# Nanobody variants against Diablo homolog

The target was Diablo homolog, mitochondrial.

Target sequence: MASLPRRLLWSVSYIVRESFPIVSKRNCVSLLQGSWRKVLSVGVGTSLCAIPVGQRSEPTLSSESLIKRAASLVADSSSTFLSQTTYALVESLTEYTTAVYTLISLQQKYSSLLDKINSNEESAIWQVIIGARVQINQLKEQYMKYESSWQRAVSLSEMAAEAAYQSGADQASMTVRNHIQIVQTQVQGARDQAHMAEVQLAASQTEEIKRTITEDKGNPPSGGSPRNSLSEEEDIPEAYLRED

Starting nanobody, numbered sequentially along the chain: EVQLLESGGGLVQPGGSLRLSCAASGFTFRRHIMSWVRQAPGKGPEWVSGIMGKGGSPYYADSVQGRFTISRDNSKNTLYLQMNSLRAEDTAVYYCARVYLGILLNGGIGFTVLSRGQGTLVTVSS

Predicted complex (target, then binder):
Amino acid sequence: MASLPRRLLWSVSYIVRESFPIVSKRNCVSLLQGSWRKVLSVGVGTSLCAIPVGQRSEPTLSSESLIKRAASLVADSSSTFLSQTTYALVESLTEYTTAVYTLISLQQKYSSLLDKINSNEESAIWQVIIGARVQINQLKEQYMKYESSWQRAVSLSEMAAEAAYQSGADQASMTVRNHIQIVQTQVQGARDQAHMAEVQLAASQTEEIKRTITEDKGNPPSGGSPRNSLSEEEDIPEAYLRED
Amino acid sequence: EVQLLESGGGLVQPGGSLRLSCAASGFTFRRHIMSWVRQAPGKGPEWVSGIMGKGGSPYYADSVQGRFTISRDNSKNTLYLQMNSLRAEDTAVYYCARVYLGILLNGGIGFTVLSRGQGTLVTVSS
């Protein structure tokens, strides 16, 4: 654990100066210009980087056509990335949701067994409950990582759909936009299930506390004066976070 | 009616020992996690130790680990805190508490105090 800002003193001043905006050199001569310059060279009547224009009469090699095809390929690739990140996110949210419901069940099982177990068994069950809690933390970190990747995939897909639309690849654009809507619905469904599990965990704990308080009020005093009416209010601090 | 009655506090010299007791009534003692919480003069409350219903997995704050021992006798409905090697900083009012061990939505584990007693004063001074 860093106890001082020493990690911040690891300044970027020693980081390699890179990432200059370097202009990519493309020395291939654009052959889509209609003015073919006469190329005079010894023994050669062709340009260095060109397919002879005299063989082209189809518009499939125009700049607009090539850009349209490229935009369609980007849209298709972005859709694949979106599918994979969506699957990973939904699966990780489902694992998290299942782990939360498992913890609820473990706590309820412990309560039902309390009168039937000894000290060693009690300690063993609590280690299982603590372990399940640790697993929930790990699964939460996992789905948050996939949430970040998924958000990037959605952004890329939105940009790819727009580029495809502006390039005239209308079908590719519409397909991607429909895909985005579908995956957003799927992810929101998984998020809602995870949220419901969290709400049920909190409600289960709240209900157990309420049940305990109701049982307290129903218990008769052991024959002495009760003193609980002045001690209902808690002066002891809020719940402490236990570091496990 | 829940009652928690602490006893055993007093004045002791540094390095000395005290044993705190808490008599519990009005609830099924063996089913509940019990804890000791202390509050030094002018300071906020501090969690000291806890113990599960059957005596499993006792827990201690770092400041008391190795010096204090929590225990319970479920046949007598009594919680104990054996305090050894006492130091001046252990001076506080010690409260017996019944707690619920909750799991917070942020993934942490937290204690909720359900009931507490009036406390017993421990003073460690030469």

All structures and binding outcomes here were computed, with no affinity measurements behind them.

## K54G

Binder K54, in CDR2, lay against target S119 and E122 and hydrogen-bonded to the backbone of target L114, while its own backbone bonded to E122. Replacing it with glycine was predicted to be harmful, and the starting design remained the incumbent. The variant could not be placed reliably on the target. A long side chain here probably helped anchor CDR2.

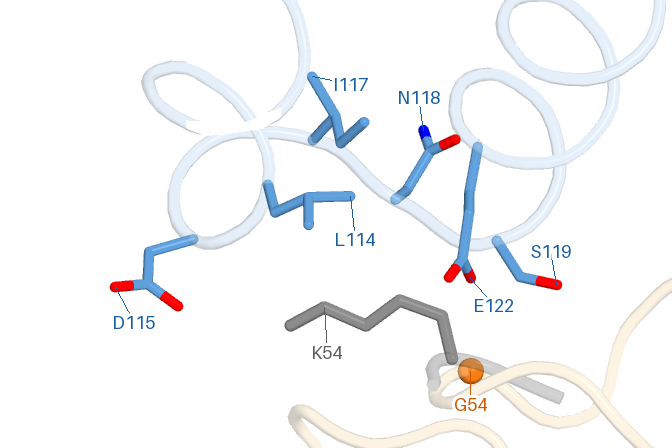
K54G near target L114, S119 and E122, with the old side chain in gray, the new in orange and target residues in blue. Each close-up shows one of several predicted models, with close polar atoms joined by dashes; some don't hold up in repeat predictions, and the text doesn't count them.

## G102I

Isoleucine replaced binder G102, a CDR3 residue that grazed target Q205. Computed binding went up, and the variant became the incumbent. I102 only brushed target Q205 and I209, although binder I103 gained contact with target L201; contacts with target N219 and R242 were lost elsewhere. Such light contact suggested that replacing the flexible glycine mainly steadied the loop.

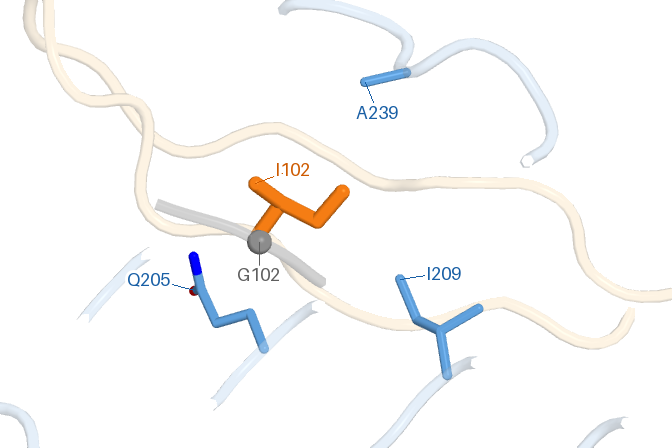
G102I beside target Q205, I209 and A239.

## L105K + G110E

Two charges entered CDR3, at binder L105, which rested on target E198, and G110, which skimmed target Y240 and L241. The pair was predicted to be very harmful and was discarded. No dependable pose emerged. The glutamate may have been repelled by the acidic target loop around E233, or the lysine may have fitted poorly, but the effects were not separated.

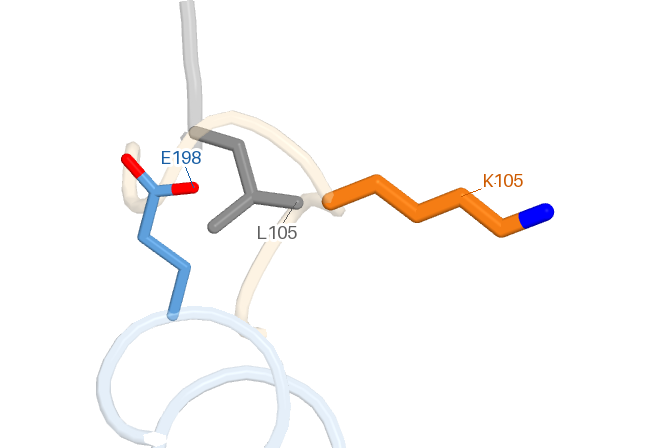
L105K near target E198, with the variant laid onto the earlier design's pose.

## I33M

Binder I33, in CDR1, had no consistent target contact and was exchanged for methionine. The edit was predicted to be harmless but was not retained. M33 just reached target W126, apparently too lightly to matter.

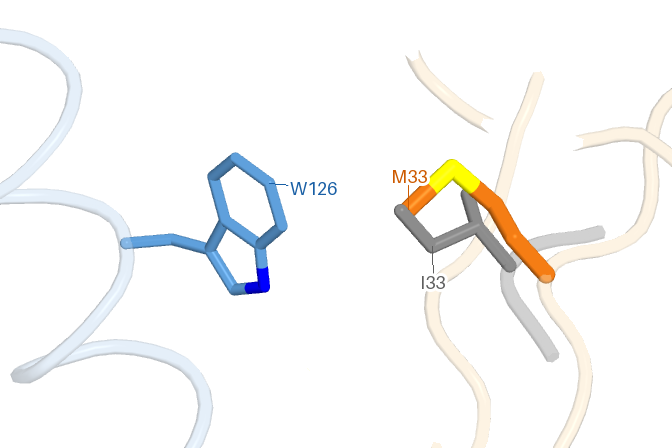
I33M next to target W126.

## F111Y

This edit added a hydroxyl to binder F111, whose ring lay against target Y240 from CDR3. Computed binding was essentially unchanged, and the incumbent stood. Y111 formed a backbone-to-backbone hydrogen bond with Y240 in place of the packing. Binder L105 gained contact with target I136 while binder I103 left target L201, changes that may have offset one another.

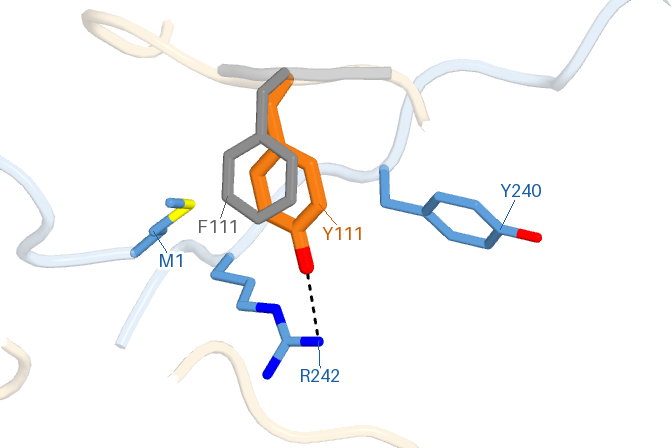
F111Y with target Y240 and R242.

## I103G

Glycine replaced binder I103, which contacted target L103, R133, L201 and Q205 from CDR3 and hydrogen-bonded to Q205 through its backbone. Computed binding went down, so isoleucine stayed. The pose shifted, leaving G103 only faintly touching R133 and Q205. New contacts from binder I33 to target W126 and binder L101 to target R133 did not compensate. The target helices seemed to need a substantial hydrophobic side chain between them.

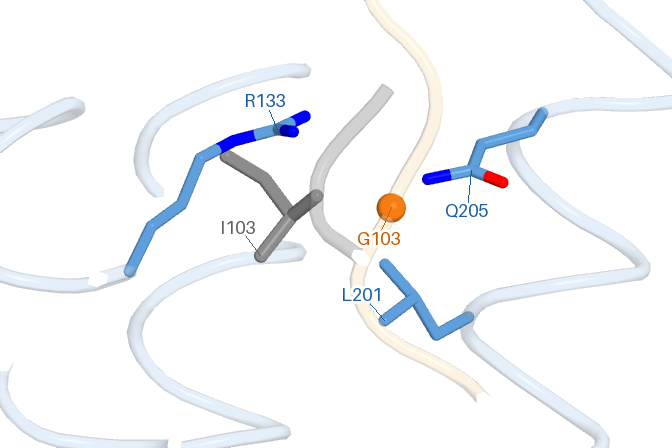
I103G near target R133, L201 and Q205, with the old binder laid onto the new pose.

## G53P + K54R

In CDR2, binder G53 and K54 both made backbone hydrogen bonds to target E122; the lysine also leaned on E122 and bonded to the backbone of target L114. Changing them to proline and arginine was predicted to be helpful, and both edits were carried forward. P53 and R54 each packed against target L114, and R54 preserved the lysine's E122 contacts. Binder I103 traded target L201 for Q107. Better coverage of the leucine and a stiffer loop were plausible reasons, although this variant isolated neither edit.

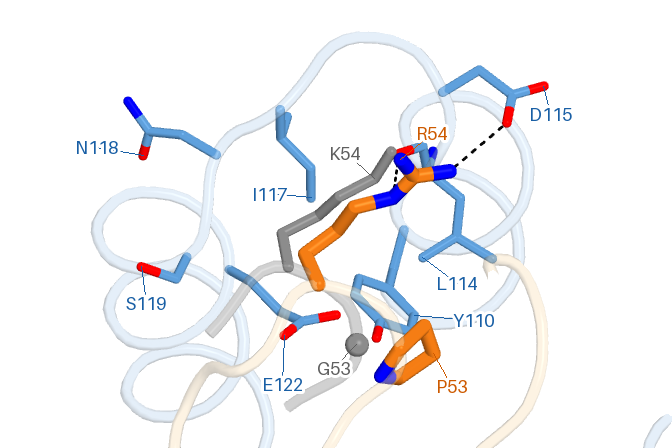
G53P + K54R among target Y110, L114, I117 and E122.

## I109M

Methionine replaced binder I109, which made glancing contact with target E238 and L241 from CDR3. Computed binding held level, and the edit was not kept. M109 found no regular partner, suggesting that this side chain contributed little in that pose.

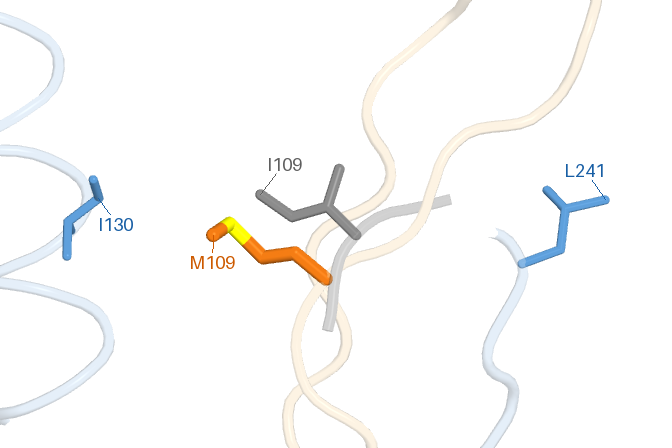
I109M with target I130 and L241.

## I102Y + G108Y

Tyrosines were placed in CDR3 at binder I102 and G108, which lightly touched target Q205 and R133, respectively. Together they were predicted to be harmless, leaving the incumbent in place. Y102 settled against target Q205 and Y108 against target Y240. Binder F111 gained target A239, while binder I103 lost target Q107. There appeared to be room for both rings, but the contacts did not explain why the extra packing brought no gain.

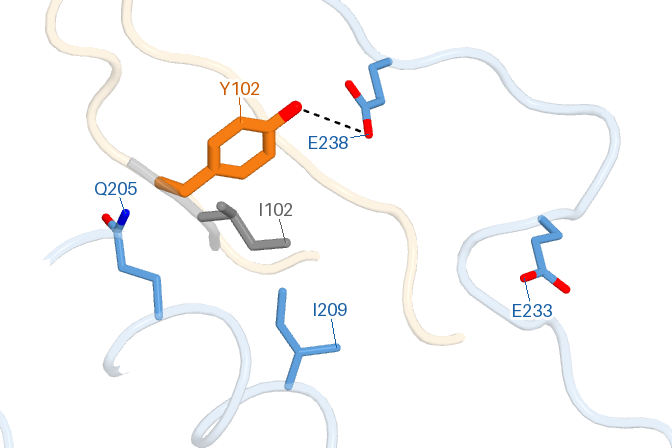
I102Y near target Q205 and I209.

## P53A + R54K

Alanine and lysine replaced binder P53 and R54, which both covered target L114, with R54 also engaging target E122. Computed binding stayed about the same, and the incumbent kept proline and arginine. A53 and K54 each contacted target L114 and made a backbone hydrogen bond to E122. The lysine also reached target S119 and bonded to the L114 backbone. Because this pair matched the incumbent with the original lysine restored, the earlier gain probably owed more to replacing G53 than to introducing arginine.

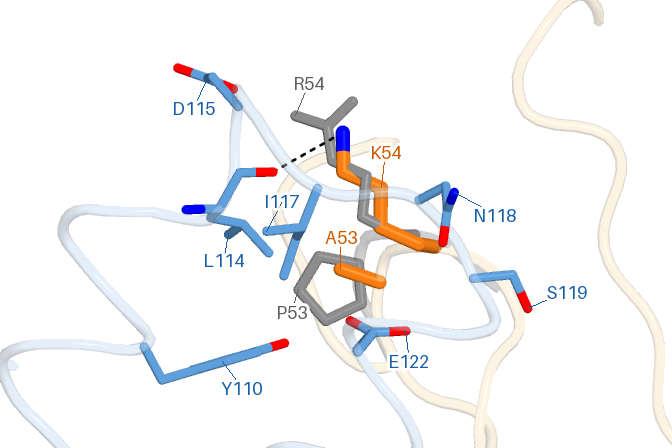
P53A + R54K around target L114, S119 and E122.

## N106D + G110R

In CDR3, binder N106 lacked a steady partner and G110 only grazed target L241. With aspartate and arginine in their places, computed binding went up, giving a new incumbent. D106 formed a salt bridge with target K140, and R110 formed bridges with target E233 and D235. The pose shifted, bringing CDR1 residues F27, R31 and H32 onto target E215 and D216, while binder V2 and Y100 left target D216 and Q205. Matching the local charges probably drove the gain, though neither edit could be credited alone.

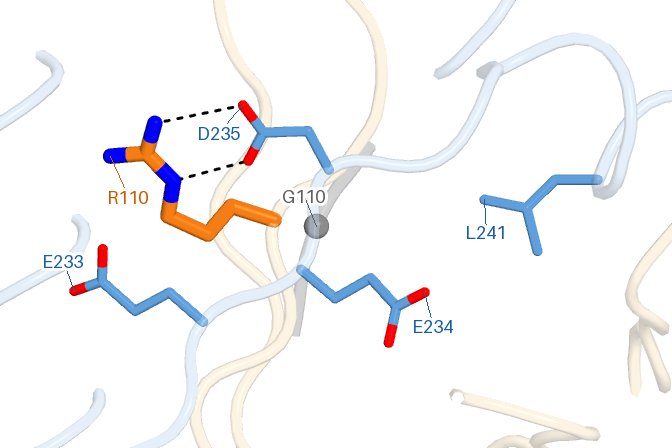
G110R beside target E233, E234, D235 and L241.

## L105A

Binder L105, which lay against target I136, E198 and L201, was shortened to alanine. This CDR3 edit was predicted to be helpful and joined the incumbent. In a shifted pose, A105 still touched E198 and made a backbone hydrogen bond to target Y96. The backbone of binder D106 bonded to target N137, and binder I109 met target R133, while the recently gained CDR1 contacts disappeared. The smaller side chain may have let the loop backbone approach polar groups on the helices.

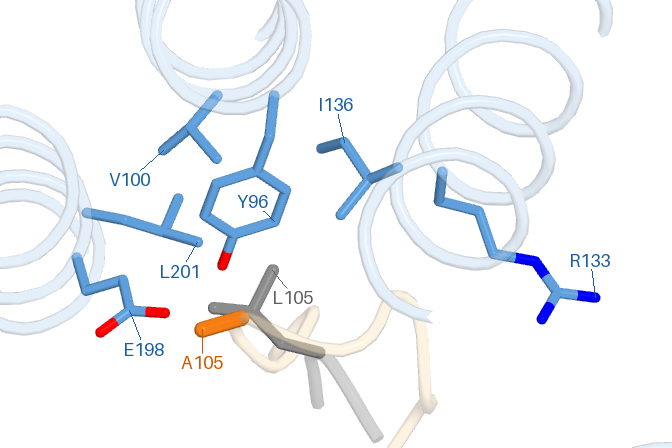
L105A among target Y96, I136, E198 and L201.

## I103F

Phenylalanine replaced binder I103, which by then touched target L103 and bonded through its backbone to target Q205. The edit was predicted to be harmless and was not adopted. F103 kept both interactions and also reached target Q107, W126, I129 and R133. The pose moved, and binder Y100 hydrogen-bonded to target E208. Isoleucine perhaps already supplied enough hydrophobic bulk, since the wider contact brought no advantage.

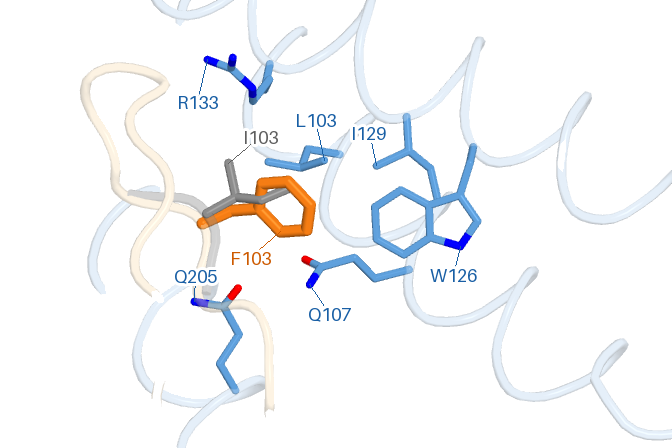
I103F surrounded by target L103, Q107, W126, I129, R133 and Q205.

## G50A + G55R

Two CDR2 glycines received side chains: binder G50, which had no stable target contact, and G55, whose backbone bonded to target E122. Computed binding went down sharply, and the variant was rejected. Neither new residue engaged the target consistently. Binder M52 left E122, and binder R54 exchanged its backbone bond to E122 for a salt bridge. Binder P53 moved from target L114 to W126, which binder I33 also touched. The turn around E122 may have required glycine at 55, although A50 could also have distorted the loop.

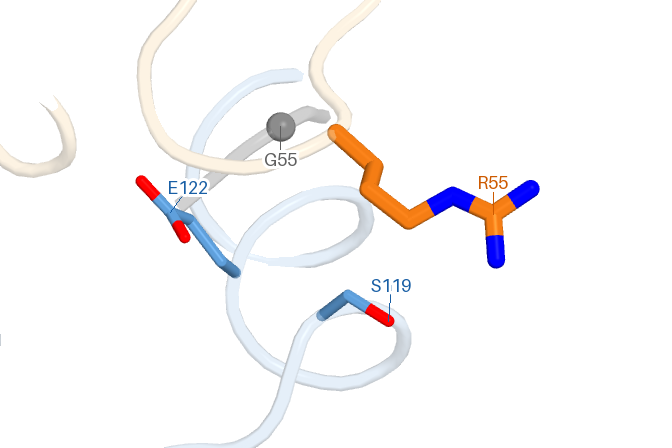
G55R near target S119 and E122.

## Y100M + L114Q

In CDR3, binder Y100 rested on target E208 and I209, and binder L114 brushed target I209, T212 and S229. Substituting methionine and glutamine was predicted to be strongly harmful, so neither was retained. M100 kept the tyrosine's partners, while Q114 skimmed target T212, R227 and L230. Binder I102 lost target I209 and binder D106 lost its bond to target N137, although binder G26 gained one to target N219. Packing around I209 may have loosened through either edit or both.

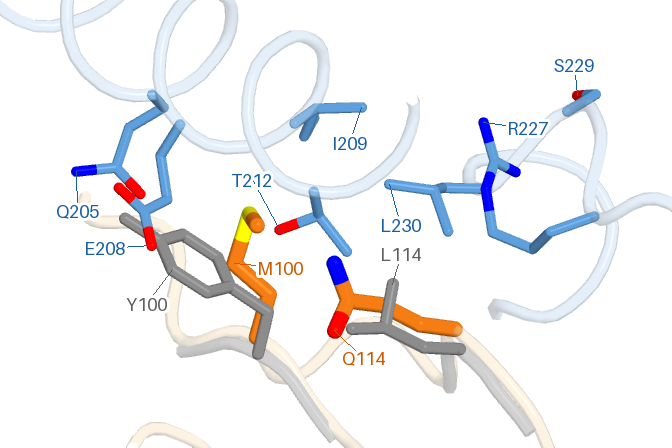
Y100M + L114Q with target E208, I209, T212 and L230.

## G50E + Y59P

Glutamate replaced binder G50, which had no lasting target contact, and proline replaced binder Y59, which leaned on target L241. Computed binding went down steeply with this CDR2 pair, and the incumbent was unchanged. E50 formed a salt bridge with target R242, which P59 also touched, but binder G55 lost its bond to target E122 and binder I102 left target I209. A bulky charge at 50 or proline's restricted backbone at 59 probably disturbed the base of CDR2, outweighing the new bridge.

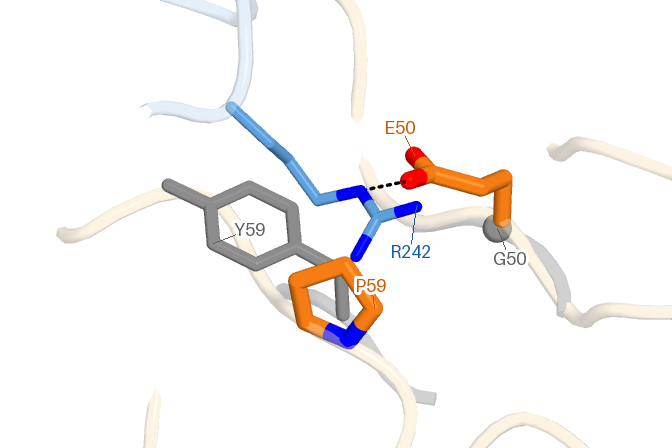
G50E + Y59P near target R242, with the old binder laid onto the new pose.

## F111M

Methionine replaced binder F111, the CDR3 ring lying against target Y240. The edit was predicted to be harmless, and the incumbent was kept. M111 only grazed target D235 and I236, and binder I102 lost contact with target I209. Together with F111Y, this suggested that ring packing against Y240 was dispensable.

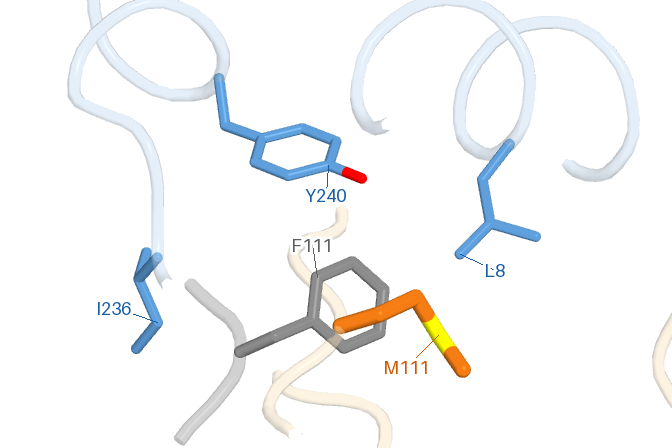
F111M with target I236 and Y240.

## G53P + K54R + G102I + L105A + N106D + G110R

The best design carried these six edits. Its computed binding was far above that of the starting nanobody, and its interface was modelled with confidence.

Final sequence: EVQLLESGGGLVQPGGSLRLSCAASGFTFRRHIMSWVRQAPGKGPEWVSGIMPRGGSPYYADSVQGRFTISRDNSKNTLYLQMNSLRAEDTAVYYCARVYLIILADGGIRFTVLSRGQGTLVTVSS

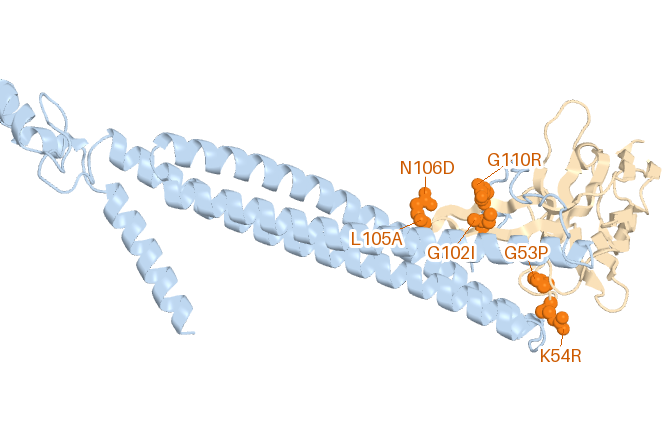
The final complex, with the target in pale blue, the binder in pale orange and side chains that differ from the start as orange spheres.

In CDR2, the predictions favored a compact side chain at 53, proline or alanine, against target L114, and a long basic one at 54. The backbone of binder residues 54 to 56 held target E122. Nearby, binder R30 and R31 paired with target D115, and binder M52 and L101 covered target W126, although these positions were never varied.

In CDR3, the predictions favored a substantial side chain at 102, a large hydrophobic one at 103 against target L103, and a small one at 105 beside target Y96 and E198. They also favored an acid at 106 near target K140 combined with a base at 110 facing target E233. Binder positions 33, 109 and 111 tolerated the replacements tried.

The predictions argued against glycine at binder 54 or 103 and against L105K + G110E. They also supported keeping binder G50, G55, Y59, Y100 and L114, although that evidence came only from paired edits. Added contacts alone were a poor guide: variants that gained a salt bridge but lost backbone bonds to target E122 were predicted to bind much less well.